# Side-chain swaps in a minibinder against LdcA

The target is the muramoyltetrapeptide carboxypeptidase LdcA from the Rhizobium/Agrobacterium group.

Target sequence, which may be a single domain of the protein: MTTQDIVINSRLEEPTSHLTTSGSVTGRLIGGNLDMVATTAGWALPDLRGAILLLEAVNVYRGHVDRQLTLLRKAGHLNGLSGVAVGQFTGFEFDRNFSIIDILREHLDMLGVPVLGGLPLGHGNSPVSALIGAVAELDAKAGTLTIKRSDT

Starting minibinder, 78 residues: SKTYPEVRMEIIELMSAVLELLERLSGDEAKQAQYAGEAEEIREYMRENSVDTVEALEAVKEILRELIAPMREYLASR

Predicted starting complex, target first:
Amino acid sequence: MTTQDIVINSRLEEPTSHLTTSGSVTGRLIGGNLDMVATTAGWALPDLRGAILLLEAVNVYRGHVDRQLTLLRKAGHLNGLSGVAVGQFTGFEFDRNFSIIDILREHLDMLGVPVLGGLPLGHGNSPVSALIGAVAELDAKAGTLTIKRSDT
Amino acid sequence: SKTYPEVRMEIIELMSAVLELLERLSGDEAKQAQYAGEAEEIREYMRENSVDTVEALEAVKEILRELIAPMREYLASR
């Protein structure tokens, strides 16, 4: 059996690219849709300690994002993350309304971990679920999320 | 000469500066819309073209500076 890594490149034109920091980390990729993460944390979502948290959302407002991330943080579910990968956040015009990017940055900066934004990953794009649970390498400066495959 | 990751981070910084300047224009709807449209044209250019070399990114970086300079001049003059 052979292992094939998948390299996902960040795109500078994606609005969440503004969230990108520096650093690189390795961890299991857990997460996906923000609402799914927030509603399953503590009972169905795997423990996020040491993980790379993937976040994306469709048709969201600033207040919704703020409430969900506040809930996750106050409940302690974001403690010990290795990094954050940010996909597409849709539902408003990026250039004329900065509120989603601003609120994401406010919450993610508190974590003090590498963040890679601008990933072309969203609910309607490529099978995000096929990537969840794998070990990933996040390199914020290089702009890559590398999904490591392993043999059994 | 700079590496691809270094120029990529510089572009992120310049795009963040554009957003900050657009926020400062929130009370000037016409100018904010004008500059936001110009910023979107740059993003469309990157979406439609191969900007995966240092040289291509350096060109985008200069275009971003050409957007930022007038925005700063306008804000300073009012």
């Amino acid at each position: 059996m052979t292992t094939q890594d998948i390299v996902i490149n960040s795109r500078l034109e994606e609005p969440t690219s503004h969230l990108t920091t520096s650093g690189s980390v390795t961890g299991r990729l857990i997460g996906g849709n923000l609402d799914m993460v927030a509603t399953t944390a503590g009972w169905a979502l795997p423990d996020l300690r040491g993980a790379i948290l993937l976040l994306e959302a469709v048709n969201v407002y600033r207040g919704h994002v703020d409430r969900q991330l506040t809930l996750l943080r106050k409940a302690g579910h974001l403690n010990g993350l290795s990094g954050v990968a940010v996909g597409q956040f849709t539902g408003f015009e990026f250039d004329r309304n900065f509120s989603i990017i601003d609120i994401l940055r406010e919450h993610l900066d508190m974590l003090g971990v590498p963040v890679l934004g601008g990933l072309p990953l969203g609910h309607g794009n490529s099978p995000v679920s096929a990537l969840i649970g794998a070990v990933a390498e996040l390199d914020a400066k290089a702009g890559t999320l590398t999904i490591k495959r392993s043999d059994t | 000469s700079k590496t691809y990751p270094e120029v990529r981070m510089e572009i992120i910084e310049l795009m963040s500066a554009v957003l900050e300047l657009l926020e400062r224009l929130s009370g000037d709807e016409a100018k904010q819309a004008q500059y936001a449209g110009e910023a979107e044209e740059i993003r469309e250019y990157m979406r439609e073209n191969s900007v995966d070399t240092v040289e291509a990114l350096e060109a985008v970086k200069e275009i971003l500076r050409e957007l930022i300079a007038p925005m700063r001049e306008y804000l300073a003059s009012r």

Nothing here has been tested at the bench, so every structure and every effect on binding is a model's prediction.

## Step 1: M9S

M9S, in the binder's first helix, ranks lower than the starting design, which remains the incumbent. The methionine rests against target K141, while serine hardly reaches it, and binder P5 and R8 also lose touch with target A142. Lysine has a long hydrocarbon stem beneath its charge, and serine is probably too short to cover it.

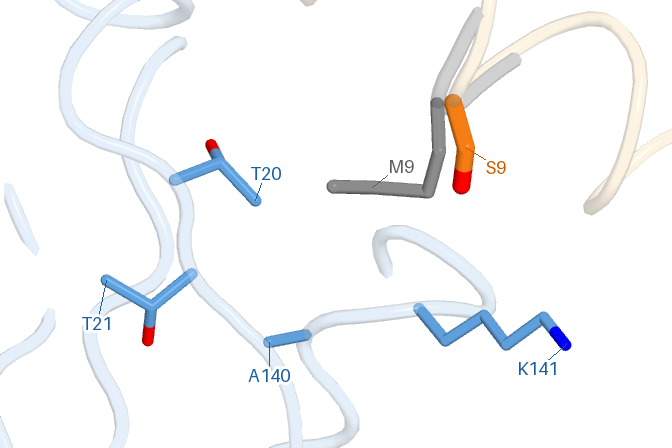
M9S beside target T20, A140 and K141, with the old side chain in gray, the new one in orange and target residues in blue. Throughout, dashed lines are the polar contacts of just the one model drawn; the description keeps to bonds found in a majority of the models.

## Step 2: R47F

Swapping in phenylalanine on the second helix, R47F, lowers the ranking. Binder R47 lies against target E13, and the variant has no reliable placement to compare with that. The arginine makes no salt bridge, but a flexible, positive side chain plausibly suits a glutamate neighbor better than an aromatic ring does.

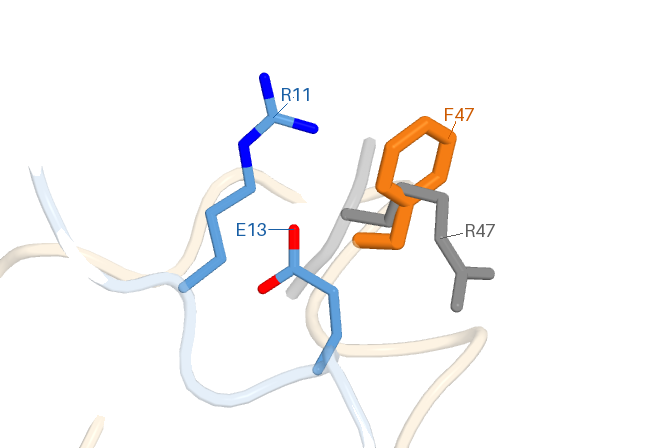
R47F with target R11 and E13.

## Step 3: R8I

With R8I the design ranks far lower. In the incumbent, this first-helix arginine hydrogen bonds to target S10 and to the backbone of target A140 and K141, while leaning on target L12 and A142. An isoleucine side chain cannot donate hydrogen bonds, which may be why the model no longer settles on a binding position.

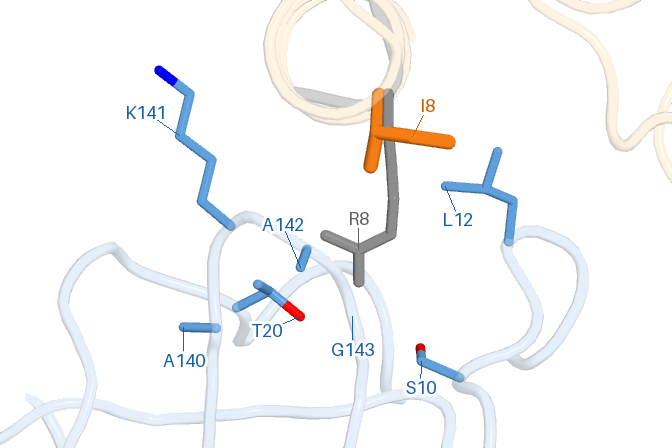
R8I overlaid on the incumbent's pose, among target S10, L12, A140, K141 and A142.

## Step 4: R8A/I11T/E23R/A36M

The combination R8A/I11T/E23R/A36M ranks far below the incumbent, and its docking is uncertain. It removes the hydrogen bonds of binder R8, shrinks binder I11 where it meets target L12, reverses a charge near target D102, and enlarges binder A36, which has no stable contact. Losing R8 could be enough, given step 3, but the effects cannot be separated.

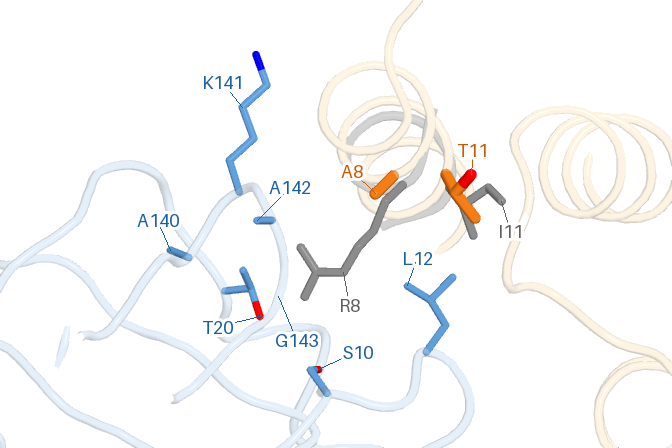
R8A and I11T superimposed on the incumbent's pose, near target S10, L12 and A142.

## Step 5: A39D

A39D, on the second helix, ranks far lower. Binder A39 has no lasting contact with the target and the variant cannot be placed reliably, so contacts do not explain the drop. Repulsion from nearby target D95 is one possibility, and aspartate's poorer fit in a helix is another.

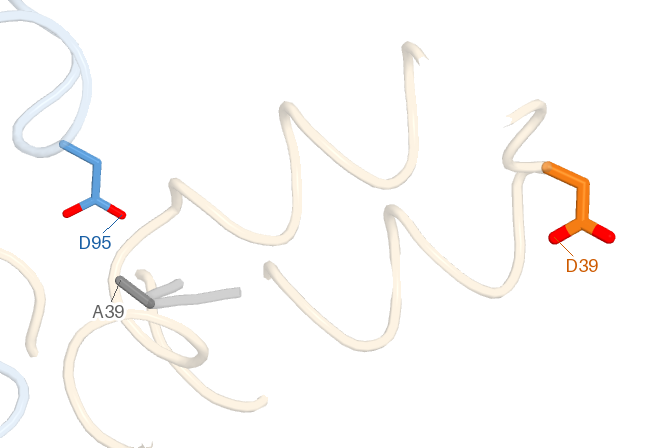
A39D laid over the incumbent's pose, with target D95.

## Step 6: R8H

R8H also lands far lower in the ranking, with no convincing bound arrangement. Histidine can form hydrogen bonds, but it is shorter than arginine and usually neutral. Polarity alone seems insufficient here: linking target S10 to the backbone of target A140 and K141 probably takes arginine's reach and its broad, donor-rich tip.

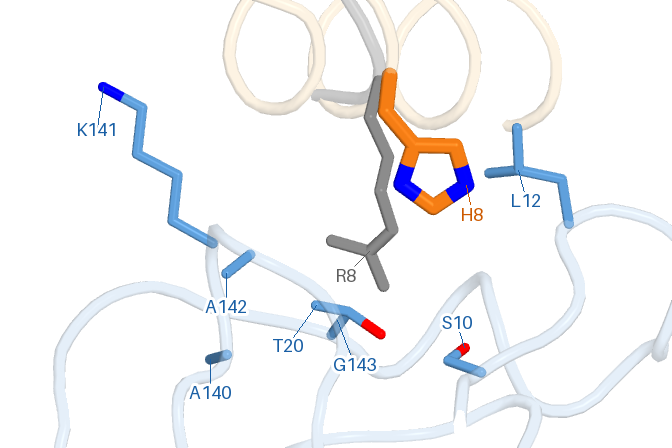
R8H on the incumbent's pose, surrounded by target S10, L12, A140 and K141.

## Step 7: M9A

M9A ranks lower than the incumbent. The model is unsure where this variant sits, but alanine lacks most of the chain that binder M9 lays against target K141. Since helix-friendly alanine and polar serine both fall short, lost length is the likeliest common cause.

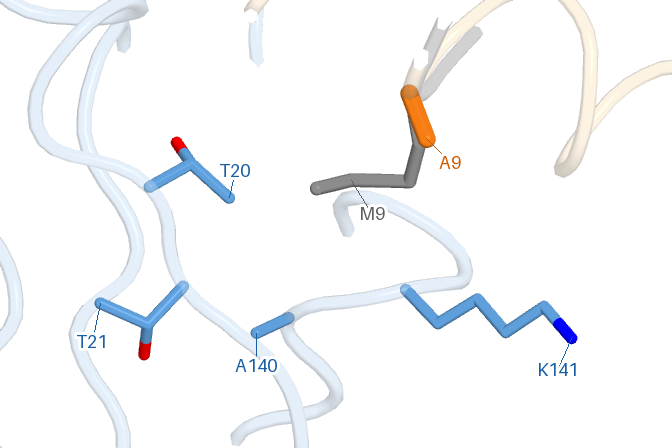
M9A next to target T20, T21, A140 and K141.

## Step 8: R47N

The ranking is lower with R47N, and the bound geometry is uncertain. Asparagine is polar, but it offers target E13 neither the length nor the positive charge of binder R47. Together with R47F, this suggests that the position prefers a long, basic side chain.

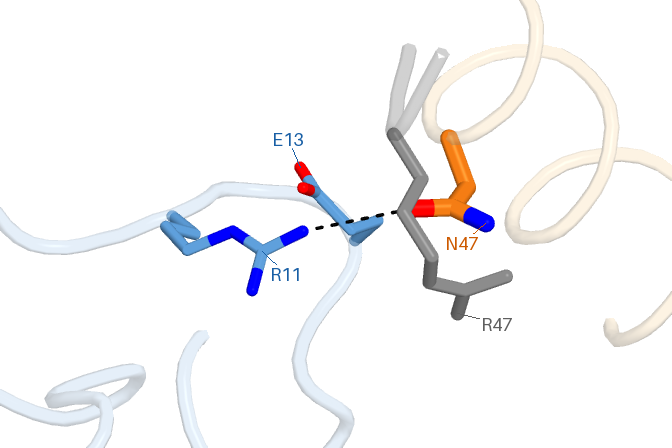
R47N alongside target R11 and E13.

## Step 9: E40Y

E40Y ranks about level with the incumbent and is not kept. Binder E40, on the second helix, has no regular partner, whereas the tyrosine reaches target R96. Meanwhile binder P5 and R8 come away from target A142, so the gain in one place may be offset by the loss in another.

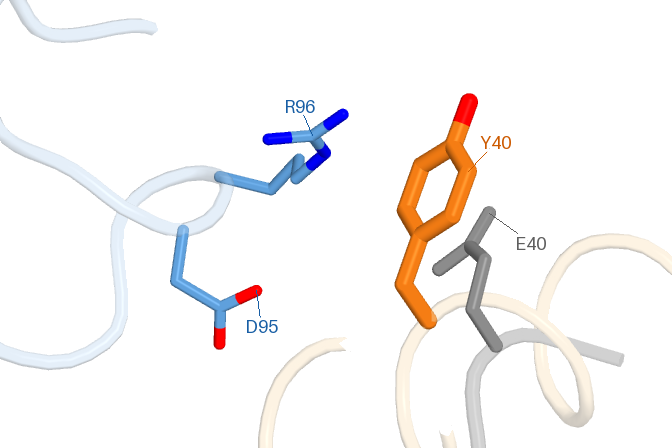
E40Y with target D95 and R96.

## Step 10: I11K

I11K sends the design far lower in the ranking. Binder I11, on the first helix, makes a hydrophobic contact with target L12, and the lysine variant yields no trustworthy complex. Target L12 is also covered by binder R8, I12 and M46, so the swap probably pushes a charge into a greasy patch where it would have to shed water.

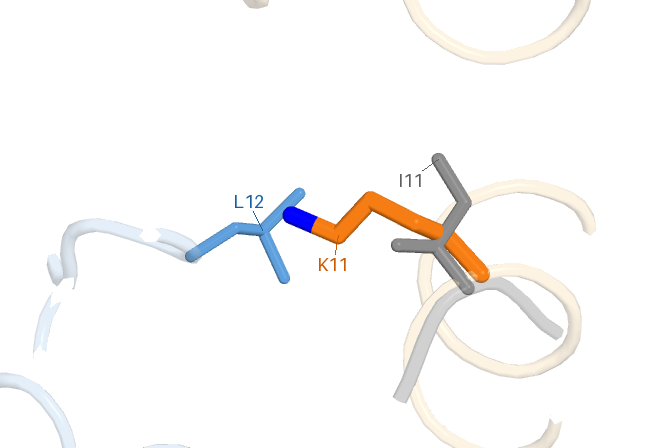
I11K overlaid on the incumbent's pose, beside target L12.

## Step 11: E23K

E23K ranks higher and becomes the new incumbent. The first-helix glutamate touches target F98 but sits close to target D102, another negative charge. Lysine gives up the F98 contact and forms a salt bridge with D102. Turning a repulsion into an attraction is the likely source of the predicted gain. Step 4 contains a similar reversal, E23R, and any benefit there could have been hidden by the accompanying swaps.

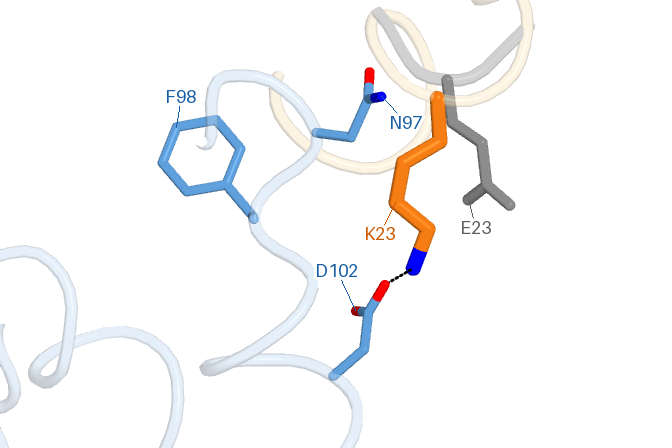
E23K near target N97, F98 and D102.

## Step 12: M9S/M15K/L19E/S26A

Built on the E23K incumbent, M9S/M15K/L19E/S26A ranks far lower and has no dependable pose. M9S is already unfavorable alone. M15K and L19E put charges where hydrophobic binder residues meet target H18 and, in the case of L19, target F98, which plausibly adds to the damage. S26A changes a binder loop residue with no stable contact. How much each contributes is unknown.

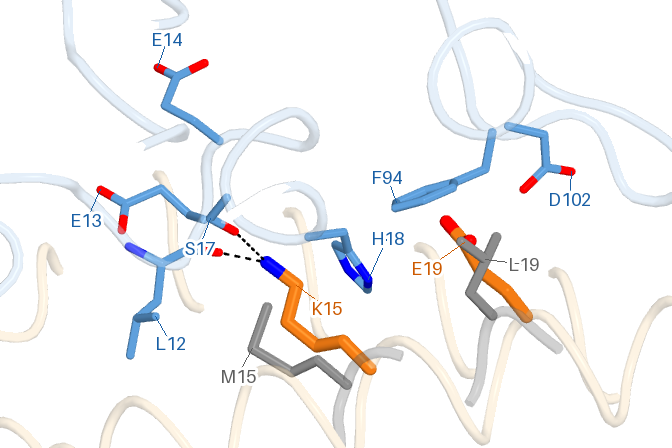
M15K and L19E with target residues including L12, S17, H18 and D102.

## Step 13: P5D/L19H/K23Y/R47N

P5D/L19H/K23Y/R47N likewise ranks far lower, and the model cannot dock it with confidence. K23Y removes the charge that pairs with target D102, and R47N repeats a swap that ranks lower by itself. The others alter binder P5, which rests on target K141 and A142, and binder L19, which rests on target H18 and F98. With changes spread this widely, no single swap can take the blame.

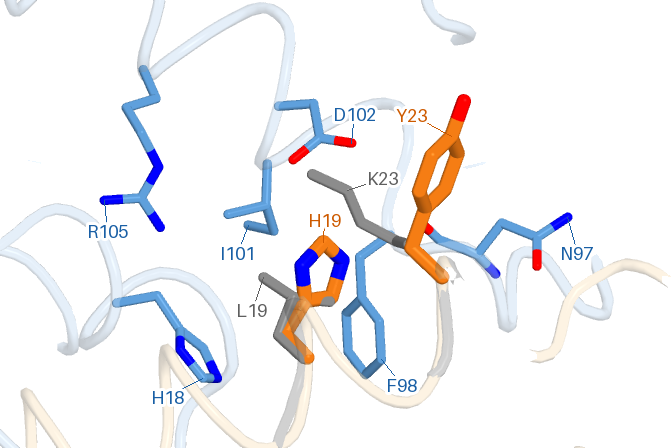
L19H and K23Y placed on the incumbent's pose, near target H18, F98, D102 and R105.

## Step 14: M15K

On its own, M15K ranks lower. In the incumbent, first-helix M15 lies against target H18. The variant adopts a different pose, in which the lysine contacts target E106 and forms a salt bridge with it. That ion pair apparently does not make up for leaving the original arrangement, so a new contact is best judged along with the pose that produces it.

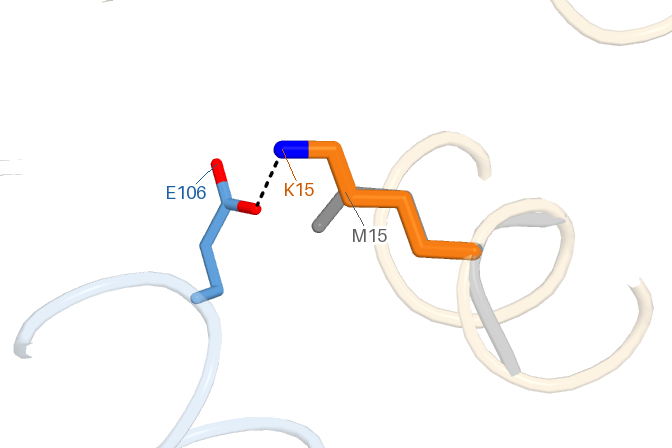
M15K and target E106, with the old binder laid onto the new pose.

## Step 15: M15A

Trimming the same side chain, M15A, also gives a lower rank. Alanine only grazes target H18, where methionine makes proper contact. In this incumbent, a sizeable uncharged residue seems to help hold that histidine.

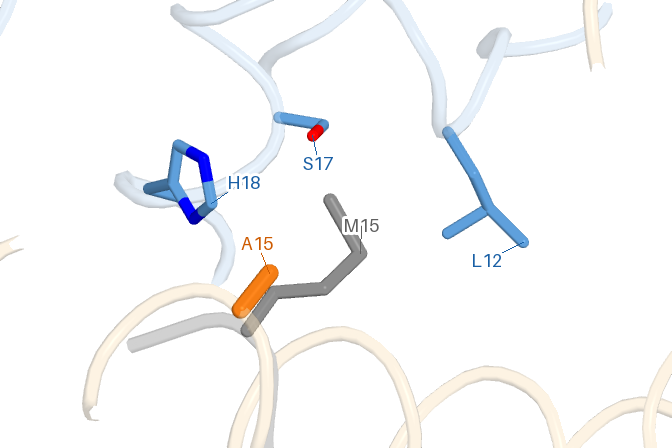
M15A beside target L12, S17 and H18.

## Step 16: M15L/L22V/K23I/M46I

M15L/L22V/K23I/M46I ranks far lower, with its placement unresolved. K23I forfeits the salt bridge to target D102. The other swaps stay hydrophobic but change shape: binder M15 meets target H18, binder L22 just brushes target F98, and binder M46 meets target L12 and E13. Branched side chains may fit poorly where flexible methionines sit, though this step does not isolate that.

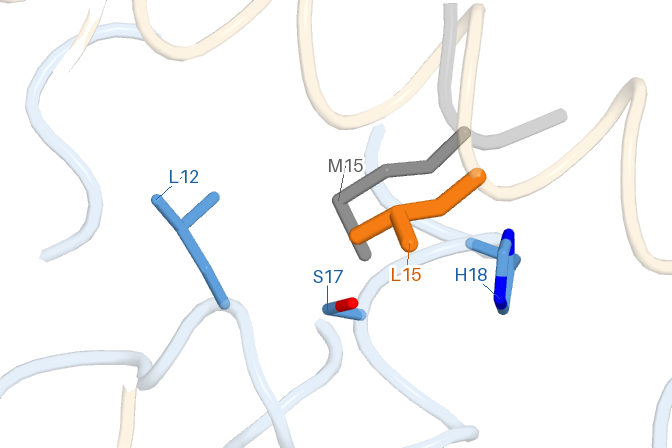
M15L with target L12, S17 and H18.

## Step 17: S16N

S16N ranks far higher and joins E23K in the incumbent. The first-helix serine hydrogen bonds to target H18. Asparagine keeps such a bond, adds others to the backbone of H18 and to target R105, and nestles against the histidine. Its amide reaches farther than a hydroxyl and has separate donor and acceptor groups, which probably explains the large predicted gain. Binder M15 loses its contact with target H18, so that contact appears dispensable once N16 is present.

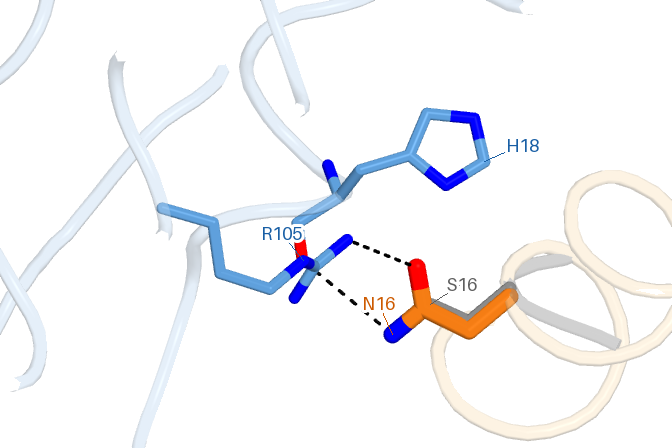
S16N with target H18 and R105.

## Step 18: R8S/M9Y/L19F/A36L

Against the new incumbent, R8S/M9Y/L19F/A36L ranks far lower and gives no credible pose. R8S strips out the arginine behind the hydrogen bonds to target S10, A140 and K141. Bulkier residues replace binder M9, now against target T20 and K141, binder L19, against target H18 and F98, and binder A36, now touching target R96. Earlier steps make R8S the main suspect, leaving the other swaps hard to judge.

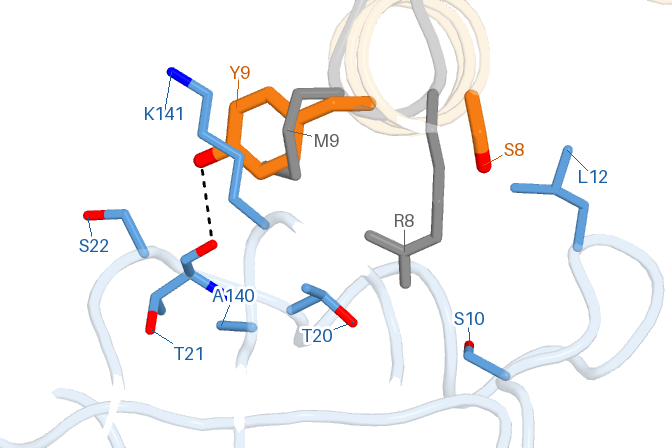
R8S and M9Y among target S10, L12, T20, A140 and K141.

## Step 19: E6D/A36F/A59R/R65E

E6D/A36F/A59R/R65E ranks higher, and the whole set is carried forward. On the first helix, E6 scarcely meets target K141, while the shorter D6 forms a salt bridge with it. On the second, F36 keeps alanine's contact with target R96 and extends to target F98, a natural partner for an aromatic ring. Hydrogen bonds also appear from binder Q32 to target N97 and from binder R43 to the backbone of target E13.

Binder positions 59 and 65, on the third helix, have no persistent target contact before or after. E6D and A36F are therefore the more obvious candidates, but none of these swaps is tested alone.

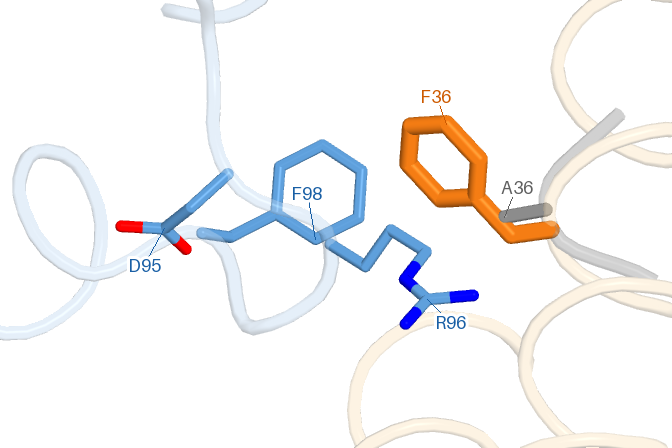
A36F near target D95, R96 and F98.

## The final design

The best design overall is the one from step 19. It carries E6D/S16N/E23K/A36F/A59R/R65E, ranks far higher than the start, and has a confidently predicted interface.

Final sequence: SKTYPDVRMEIIELMNAVLELLKRLSGDEAKQAQYFGEAEEIREYMRENSVDTVEALERVKEILEELIAPMREYLASR

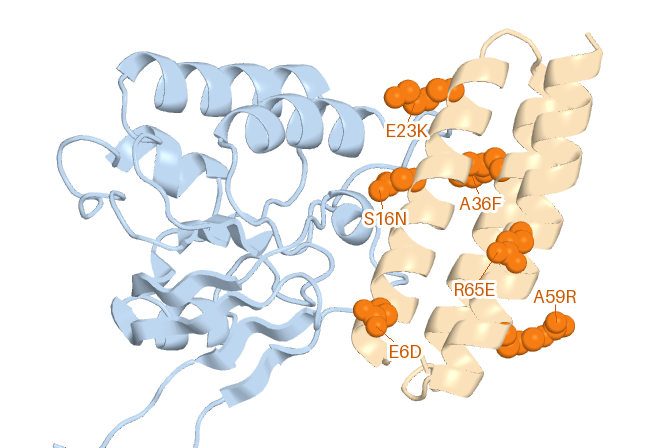
The whole final complex, with the target in pale blue, the binder in pale orange and side chains that differ from the start as orange spheres.

## What this target wants from a binder

The predictions favor an interface carried by the binder's first helix and supported by its second. Arginine at binder position 8 ties target S10 to the backbone of target A140 and K141, and every variant without it ranks far lower. Around it, the modelled interface uses hydrophobic residues at binder positions 11, 12 and 46 to cover target L12, and a long side chain such as methionine at 9 against target T20 and K141.

Farther along, the clearest predicted gains come from asparagine at binder position 16, bonding to target H18 and R105, and lysine at 23, pairing with target D102. Between them, binder L19 covers target H18 and F98, though it is only ever changed in combination. On the second helix, arginine is favored at 47 beside target E13. Binder D6 facing target K141 and binder F36 facing target R96 and F98 are supported only as part of a group. Binder E20 ends up near the like charge of target D102, and no step tests it.

The predictions argue against replacing binder R8, shortening M9, putting lysine at 11 or 15, placing aspartate at 39, trading R47 for phenylalanine or asparagine, or leaving an acidic residue at 23.